# Side-chain swaps in a nanobody against an EthD family reductase

The largely helical site on this EthD family reductase posed a problem of mixed chemistry: nonpolar side chains lay among acidic and basic ones, so a binder had to cover greasy surface while accommodating the charges around it. All target–binder structures described here were computed models, and the outcomes were predicted from them rather than measured.

Target sequence: MFKAFVFLKRKDGMSVEEFRSYYETTHALLGKRMLPNLKKYVRHYLNPVGDDGVDDMPYDVITELWFDDRADFDVGMAHISDPDNARIIGEDEENLFDRSAIRFVTVEDAETELDKGYTSQI

Starting nanobody: QLQLVESGGGLVQPGGSLRLSCEASGFTLSGSNAAWYRQAPGKQRELVAMIDSGDALYYADSVKGRFTISRDNAKNTVYLQMNSLRPEDTAIYYCAKRDDDSYRPYDYYWGKGTPVTVSS

Here is the predicted structure of the unmutated complex.
């Protein structure tokens, strides 16, 4: 599987509630339609763990996208870039995101094998 | 000024060959995703072939084994060699290149296209 993550900030003047509602009811459906080869499509809405008055979070959500491989990802991105598709998705992004803050990344996984949680050895 | 200019299209008989060229000016094609698309009348554009930043190649199933994408960095040009052409290959062929200065992987530059007609 090829994984991509998108870091996204809501547009100025939009509440967190409005953002989540629009993303789930409008933009997520559009994204599904534009990327028929997606294998996974998850929005991870961020909740600060510590002092919520520390700073504004630089992002409101991390969206996780899975494709079979890099070629499927590149084909999907090229499909969105088609002028008709780009117009549709770009107009919707203007309703929802600070488009200057959008960041796509791919990842290289490094995993540590873990034991089962805490055990009572007394 | 940033431009992609396609050439080499034309009229060809079934079974024939054409070589399309896409010359870039104002930016470099080396180390970038570059692609050929086509659009037949009344259809959506479809990806035909792509060469990525690492020189890995992708082909649509409909053209695999017949078309070859290549890149000449010295000429800042991407080619599409089209062999064993069929009437269903009739389309306008477009060159596209990813905008490497964008954080959005779906931002591309597009050429004006070069028409290809496969007909007896």

Residues were numbered sequentially along each chain, not by an antibody convention. Each variant was made from the best design so far, called the template.

## Variant 1

Swapping methionine 50 to phenylalanine and proline 105 to methionine had a strongly negative predicted effect. In the template, Met50 of CDR2 lay against target Asp74, and Pro105 of CDR3 nestled among target Phe73, Met77 and Phe104. The variant could not be placed reliably on the target, so neither swap could be singled out.

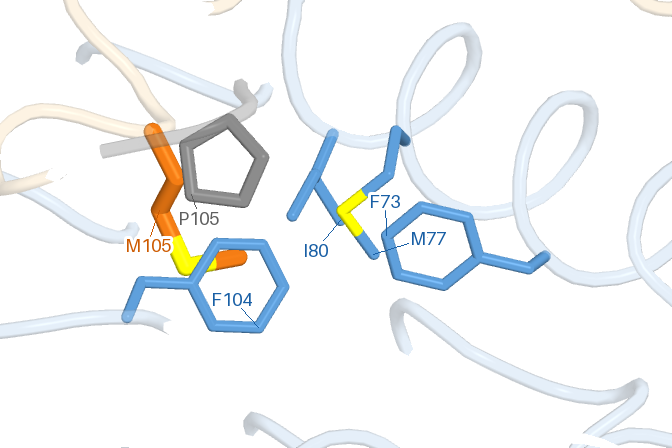
Proline 105 to methionine beside target Phe73, Met77 and Phe104, with the old side chain gray, the new one orange and target residues blue. Here and below, any dashes link polar atoms that lie close in one sampled model; the text goes by what most predictions agree on, which may be fewer bonds.

## Variant 2

With arginine 104 to tryptophan and proline 105 to tryptophan, the design ranked far worse. Binder Arg104 had hydrogen-bonded to the backbone of target Arg99 and rested on target Ile102. No dependable binding arrangement emerged, perhaps because adjacent indole rings were too bulky for this stretch of CDR3.

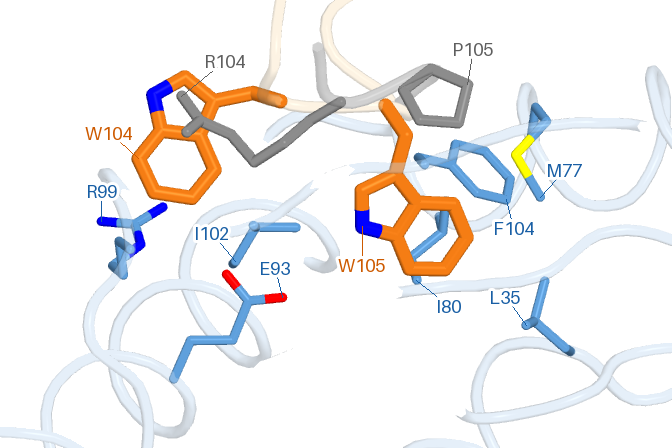
Arginine 104 to tryptophan and proline 105 to tryptophan, with target Met77, Arg99, Ile102 and Phe104.

## Variant 3

Tyrosine 103 to aspartate, arginine 104 to methionine and tyrosine 106 to leucine together ranked far worse. Binder Tyr103 had leaned on target Arg103, while binder Tyr106 had covered target Met77, Ile80 and Phe104 and hydrogen-bonded to Glu93. With so much of CDR3 altered, the modelled placement became uncertain.

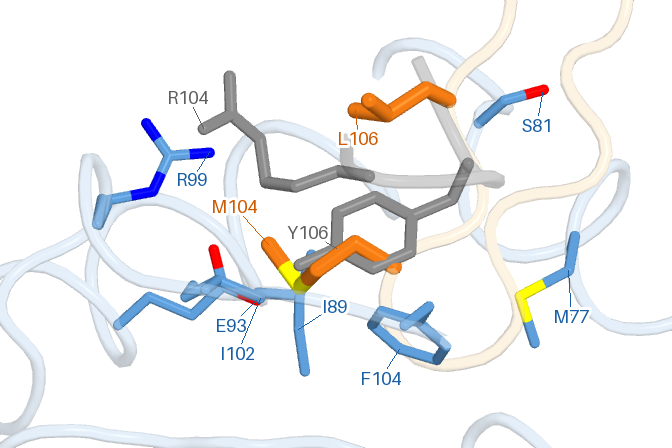
Tyrosine 106 to leucine and arginine 104 to methionine, laid onto the template's pose near target Met77, Glu93, Arg99 and Phe104.

## Variant 4

The predicted effect of tyrosine 106 to threonine alone was strongly negative, and no convincing complex was obtained. Threonine kept a hydroxyl but was probably too short either to reach target Glu93 or to replace the ring against Met77, Ile80 and Phe104.

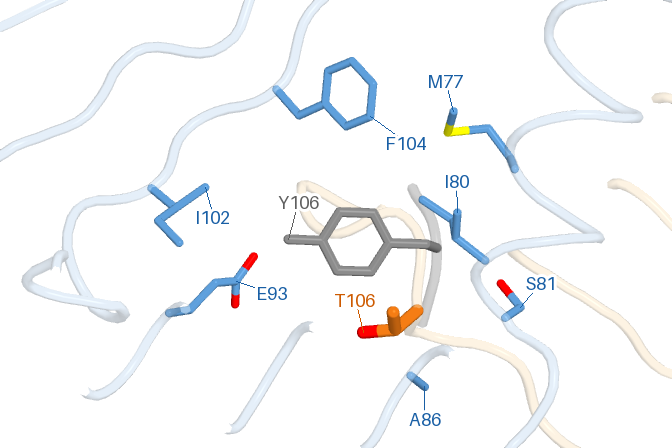
Tyrosine 106 to threonine, with target Met77, Ile80, Glu93 and Phe104.

## Variant 5

Methionine 50 to phenylalanine with tyrosine 103 to serine left the ranking essentially unchanged. Binder Phe50 still met target Asp74, and binder Ser103 kept contact with target Arg103 while adding a hydrogen bond to the backbone of Ile102. Both positions seemed tolerant, pointing to the proline swap as the likelier problem in variant 1. The starting design remained the template.

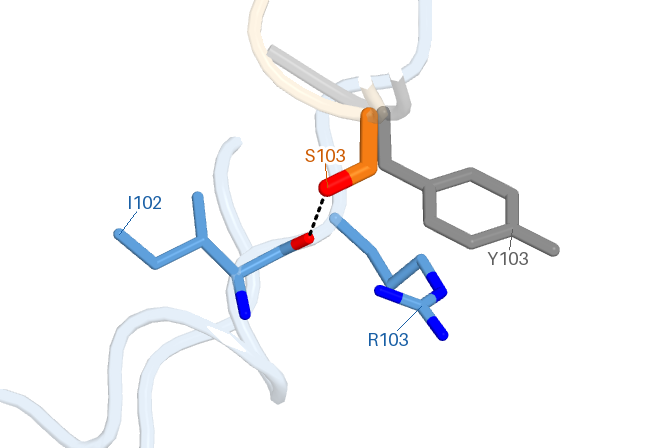
Tyrosine 103 to serine beside target Ile102 and Arg103.

## Variant 6

A variant combining tyrosine 103 to proline, tyrosine 106 to valine and tyrosine 108 to tryptophan ranked far worse. Binder Tyr108 had lain across target Ala78 and Ser81, but the new model was too uncertain for contacts to be compared. Given variant 4, losing binder Tyr106 may have been enough.

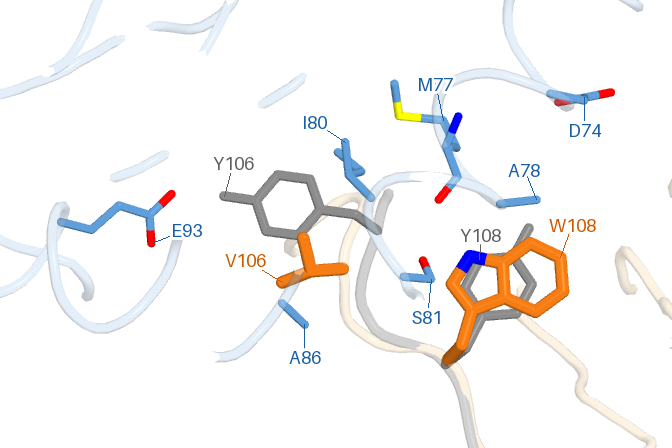
Tyrosine 106 to valine and tyrosine 108 to tryptophan, with target Met77, Ala78, Ile80, Ser81 and Glu93.

## Variant 7

Methionine 50 to phenylalanine, aspartate 100 to glutamate and tyrosine 103 to proline had a positive predicted effect, and this variant became the template. Binder Phe50 reached target Ala78 as well as Asp74, although binder Tyr37 no longer packed against Ala78. In CDR3, Pro103 stayed against target Arg103, Arg104 gained packing with target Arg99, and Glu100, like its predecessor, made no lasting contact. Proline may have stiffened the loop, but no swap was isolated.

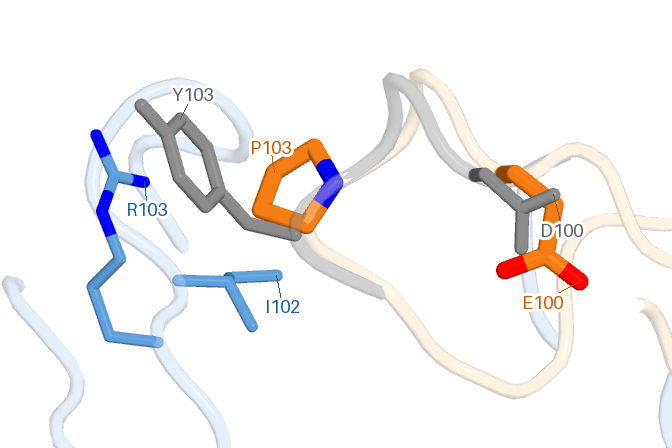
Tyrosine 103 to proline and aspartate 100 to glutamate, with target Ile102 and Arg103.

## Variant 8

Changing proline 105 to alanine made the design rank worse. Alanine still touched target Phe73, Met77 and Phe104. Other contacts shifted both ways: binder Pro103 gained a backbone hydrogen bond with target Phe104, while binder Tyr37 lost one to the backbone of target Ala78. The proline ring plausibly fitted the nonpolar patch more fully or held the loop in shape.

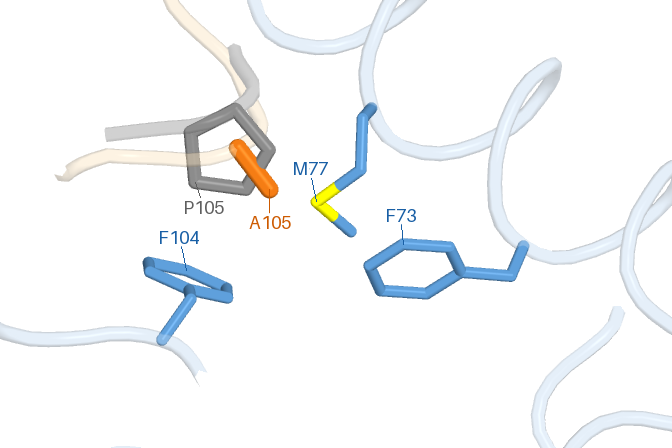
Proline 105 to alanine among target Phe73, Met77 and Phe104.

## Variant 9

For aspartate 52 to asparagine, the predicted effect was positive, and the swap was carried forward. Asp52 of CDR2 had held a negative charge close to target Asp74. Asparagine, similar in size but neutral, hydrogen-bonded to that carboxylate and packed against it, apparently turning repulsion into attraction. The binder's framework Arg45 also gained a salt bridge with target Asp84.

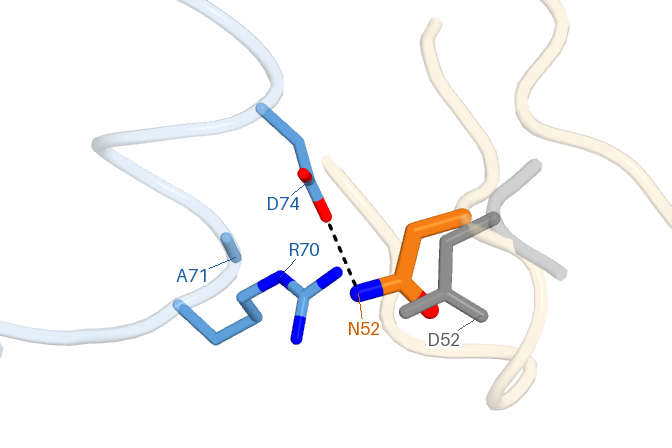
Aspartate 52 to asparagine near target Arg70, Ala71 and Asp74.

## Variant 10

Phenylalanine 50 to tyrosine, tyrosine 58 to isoleucine and tyrosine 106 to phenylalanine ranked far worse as a set. Binder Phe106 preserved the nonpolar contacts but lacked the hydroxyl that had bonded to target Glu93. In CDR2, Tyr50 hydrogen-bonded to target Asp74 but left Ala78, and Ile58 touched target Ala71 instead of Val75. Any of these losses could have contributed.

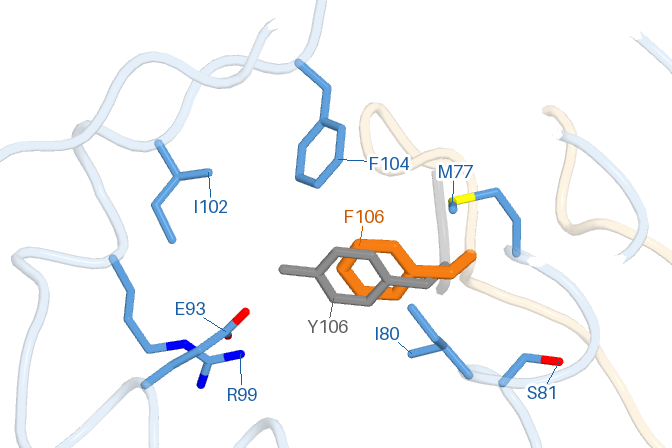
Tyrosine 106 to phenylalanine, with target Met77, Ile80, Glu93 and Phe104.

## Variant 11

The combination of phenylalanine 50 to tyrosine, tyrosine 58 to isoleucine and tyrosine 108 to leucine had a strongly negative predicted effect. Binder Tyr50 hydrogen-bonded to target Arg70 and gave up Val75 and Ala78. Binder Ile58 again shifted to target Ala71, and binder Leu108 kept target Ser81 but not Ala78. The binder's Asn33 and Asn52 also lost their hydrogen bonds to target Asp74, suggesting a poorer fit along this helix.

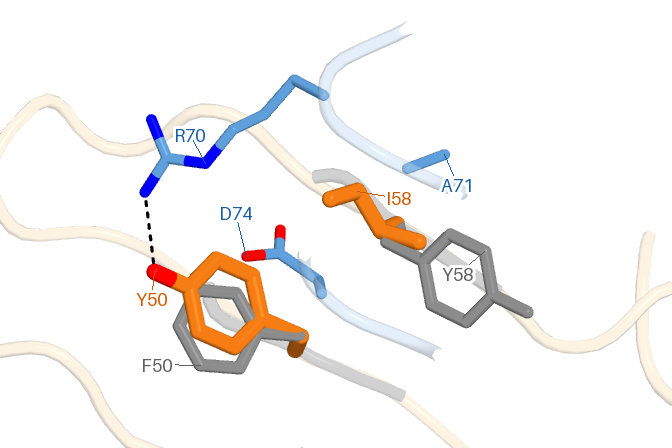
Phenylalanine 50 to tyrosine and tyrosine 58 to isoleucine near target Arg70, Ala71 and Asp74, with the template laid onto the new pose.

## Variant 12

After asparagine 33 to isoleucine and phenylalanine 50 to tyrosine, the design ranked far worse. Asn33 of CDR1 had donated a hydrogen bond to target Asp74, whereas isoleucine found no steady partner. Binder Tyr50 retained only target Asp74, and framework Leu47 parted from target Val75. Polar and nonpolar contacts thus receded together.

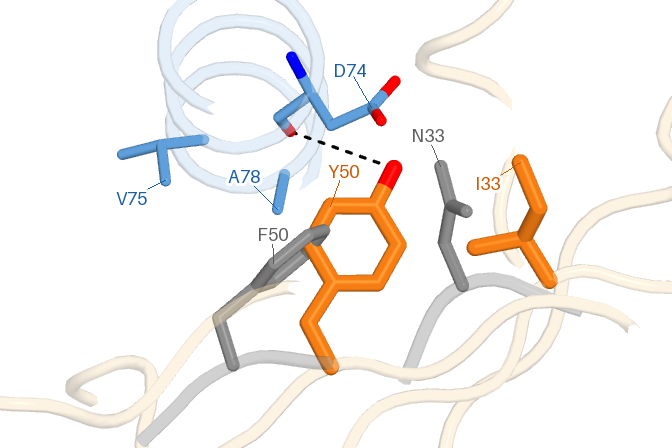
Asparagine 33 to isoleucine and phenylalanine 50 to tyrosine, with target Asp74, Val75 and Ala78.

## Variant 13

Phenylalanine 50 to methionine with aspartate 101 to arginine ranked better and gave the new template. The restored Met50 covered target Asp74, Val75 and Ala78 as phenylalanine had, and CDR3 position 101 had no persistent contact before or after, so the swapped residues' own contacts did not explain the gain. Elsewhere, binder Tyr37 gained packing with target Ala78 and a hydrogen bond to Ser81, while binder Trp110 lost one to that serine. Binder Ser53 formed a hydrogen bond with target Arg70.

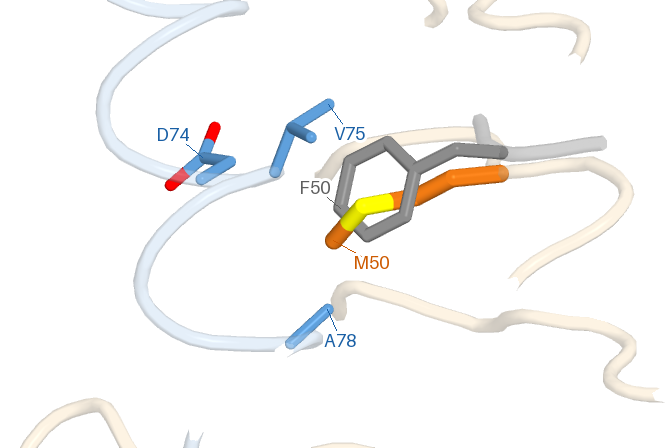
Phenylalanine 50 to methionine beside target Asp74, Val75 and Ala78.

## Variant 14

The predicted effect of asparagine 33 to aspartate with methionine 50 to phenylalanine was negative. Binder Asp33 replaced a hydrogen bond to target Asp74 with a nearby like charge, reversing the chemistry of variant 9. Repulsion was a plausible cause, although binder Phe50 also lost target Val75, and binder Ser53 lost its bond to target Arg70.

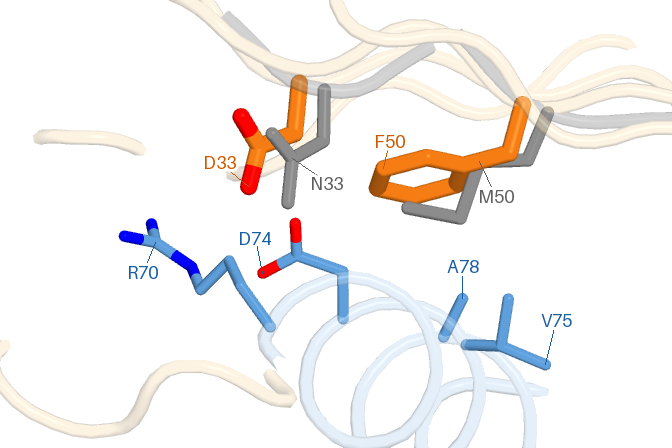
Asparagine 33 to aspartate and methionine 50 to phenylalanine, with target Arg70, Asp74, Val75 and Ala78.

## Variant 15

Asparagine 52 to tyrosine, on its own, ranked worse. The larger side chain left target Asp74 to pack against and hydrogen-bond with target Arg70, which lost its bond to binder Ser53. The new pairing apparently did not make up for the small amide's fit to the carboxylate.

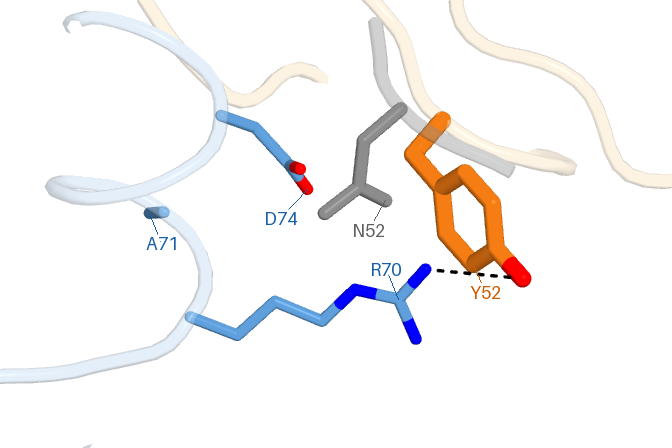
Asparagine 52 to tyrosine near target Arg70, Ala71 and Asp74.

## Variant 16

Swapping asparagine 33 to aspartate and tyrosine 58 to arginine had a strongly negative predicted effect. Salt bridges formed from binder Asp33 to target Arg70 and from binder Arg58 to target Asp69. However, Asp33 sat near the like charge of target Asp74, binder positions 50 and 58 both left target Val75, and binder Tyr37 lost its hydrogen bonds to target Ala78 and Ser81. These costs seemed to outweigh the new ion pairs.

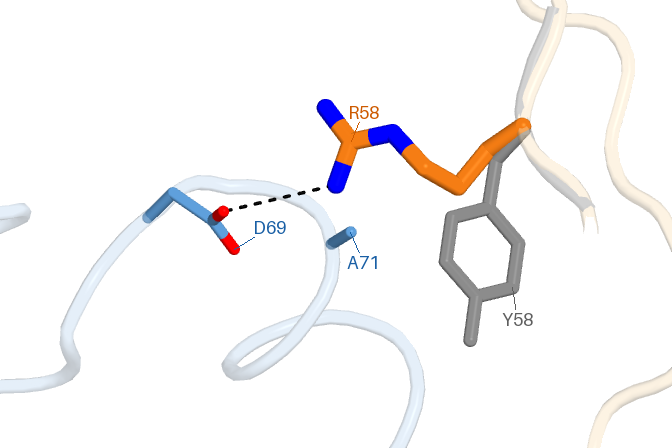
Tyrosine 58 to arginine near target Asp69 and Ala71, with the template laid onto the new pose.

## Variant 17

With asparagine 33 to proline, proline 103 to glycine and proline 105 to glycine, the variant ranked far worse. Binder Pro33 touched target Asp74 but could not donate a hydrogen bond. Binder position 103 remained peripheral, while Gly105 lost target Phe73 and only grazed Met77 and Phe104. Binder Arg104 also lost its bond to the backbone of target Arg99, possibly because the glycines loosened CDR3.

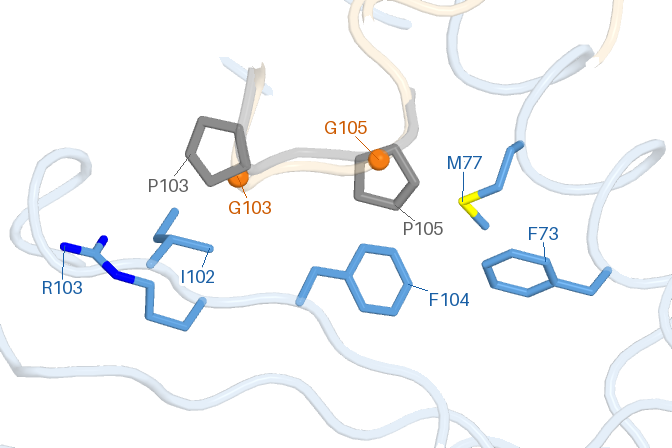
Proline 103 to glycine and proline 105 to glycine, with target Phe73, Met77, Arg103 and Phe104.

## The final design and what the predictions favored

Variant 13 was the best design overall and ranked far better than the start, with a confidently modelled interface. Its net swaps were aspartate 52 to asparagine, aspartate 100 to glutamate, aspartate 101 to arginine and tyrosine 103 to proline.

Final sequence: QLQLVESGGGLVQPGGSLRLSCEASGFTLSGSNAAWYRQAPGKQRELVAMINSGDALYYADSVKGRFTISRDNAKNTVYLQMNSLRPEDTAIYYCAKRDERSPRPYDYYWGKGTPVTVSS

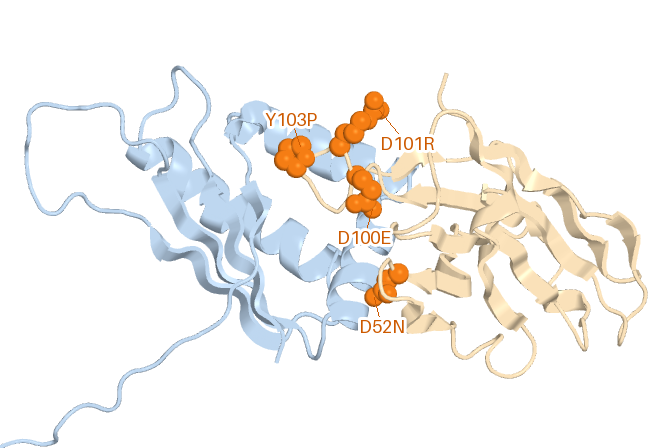
The whole final complex, with the target pale blue, the binder pale orange and side chains that differ from the start as orange spheres.

The predictions favored a CDR3 that covered the target's Phe73, Met77, Ile80 and Phe104 with a compact proline at binder position 105 and a tyrosine at 106, whose hydroxyl reached target Glu93. Every variant that replaced either ranked lower, whereas binder position 103 accepted tyrosine, serine or proline.

Around target Asp74, the models preferred small, neutral hydrogen-bond donors, namely asparagine at binder position 52 and probably at 33, which was never changed alone. Target Val75 and Ala78 were best covered with methionine or phenylalanine at binder position 50 and tyrosines at 58 and 108, although that evidence also came from combined swaps. The binder's framework Tyr37, Arg45, Leu47 and Trp110 extended the interface but were never varied.

The predictions argued against acidic binder residues beside target Asp74, against shrinking the binder's Pro105 or Tyr106, and against trading established packing for new salt bridges. Tyrosine at binder position 50 also warranted caution, since it was never tested alone but appeared only in variants that ranked far worse.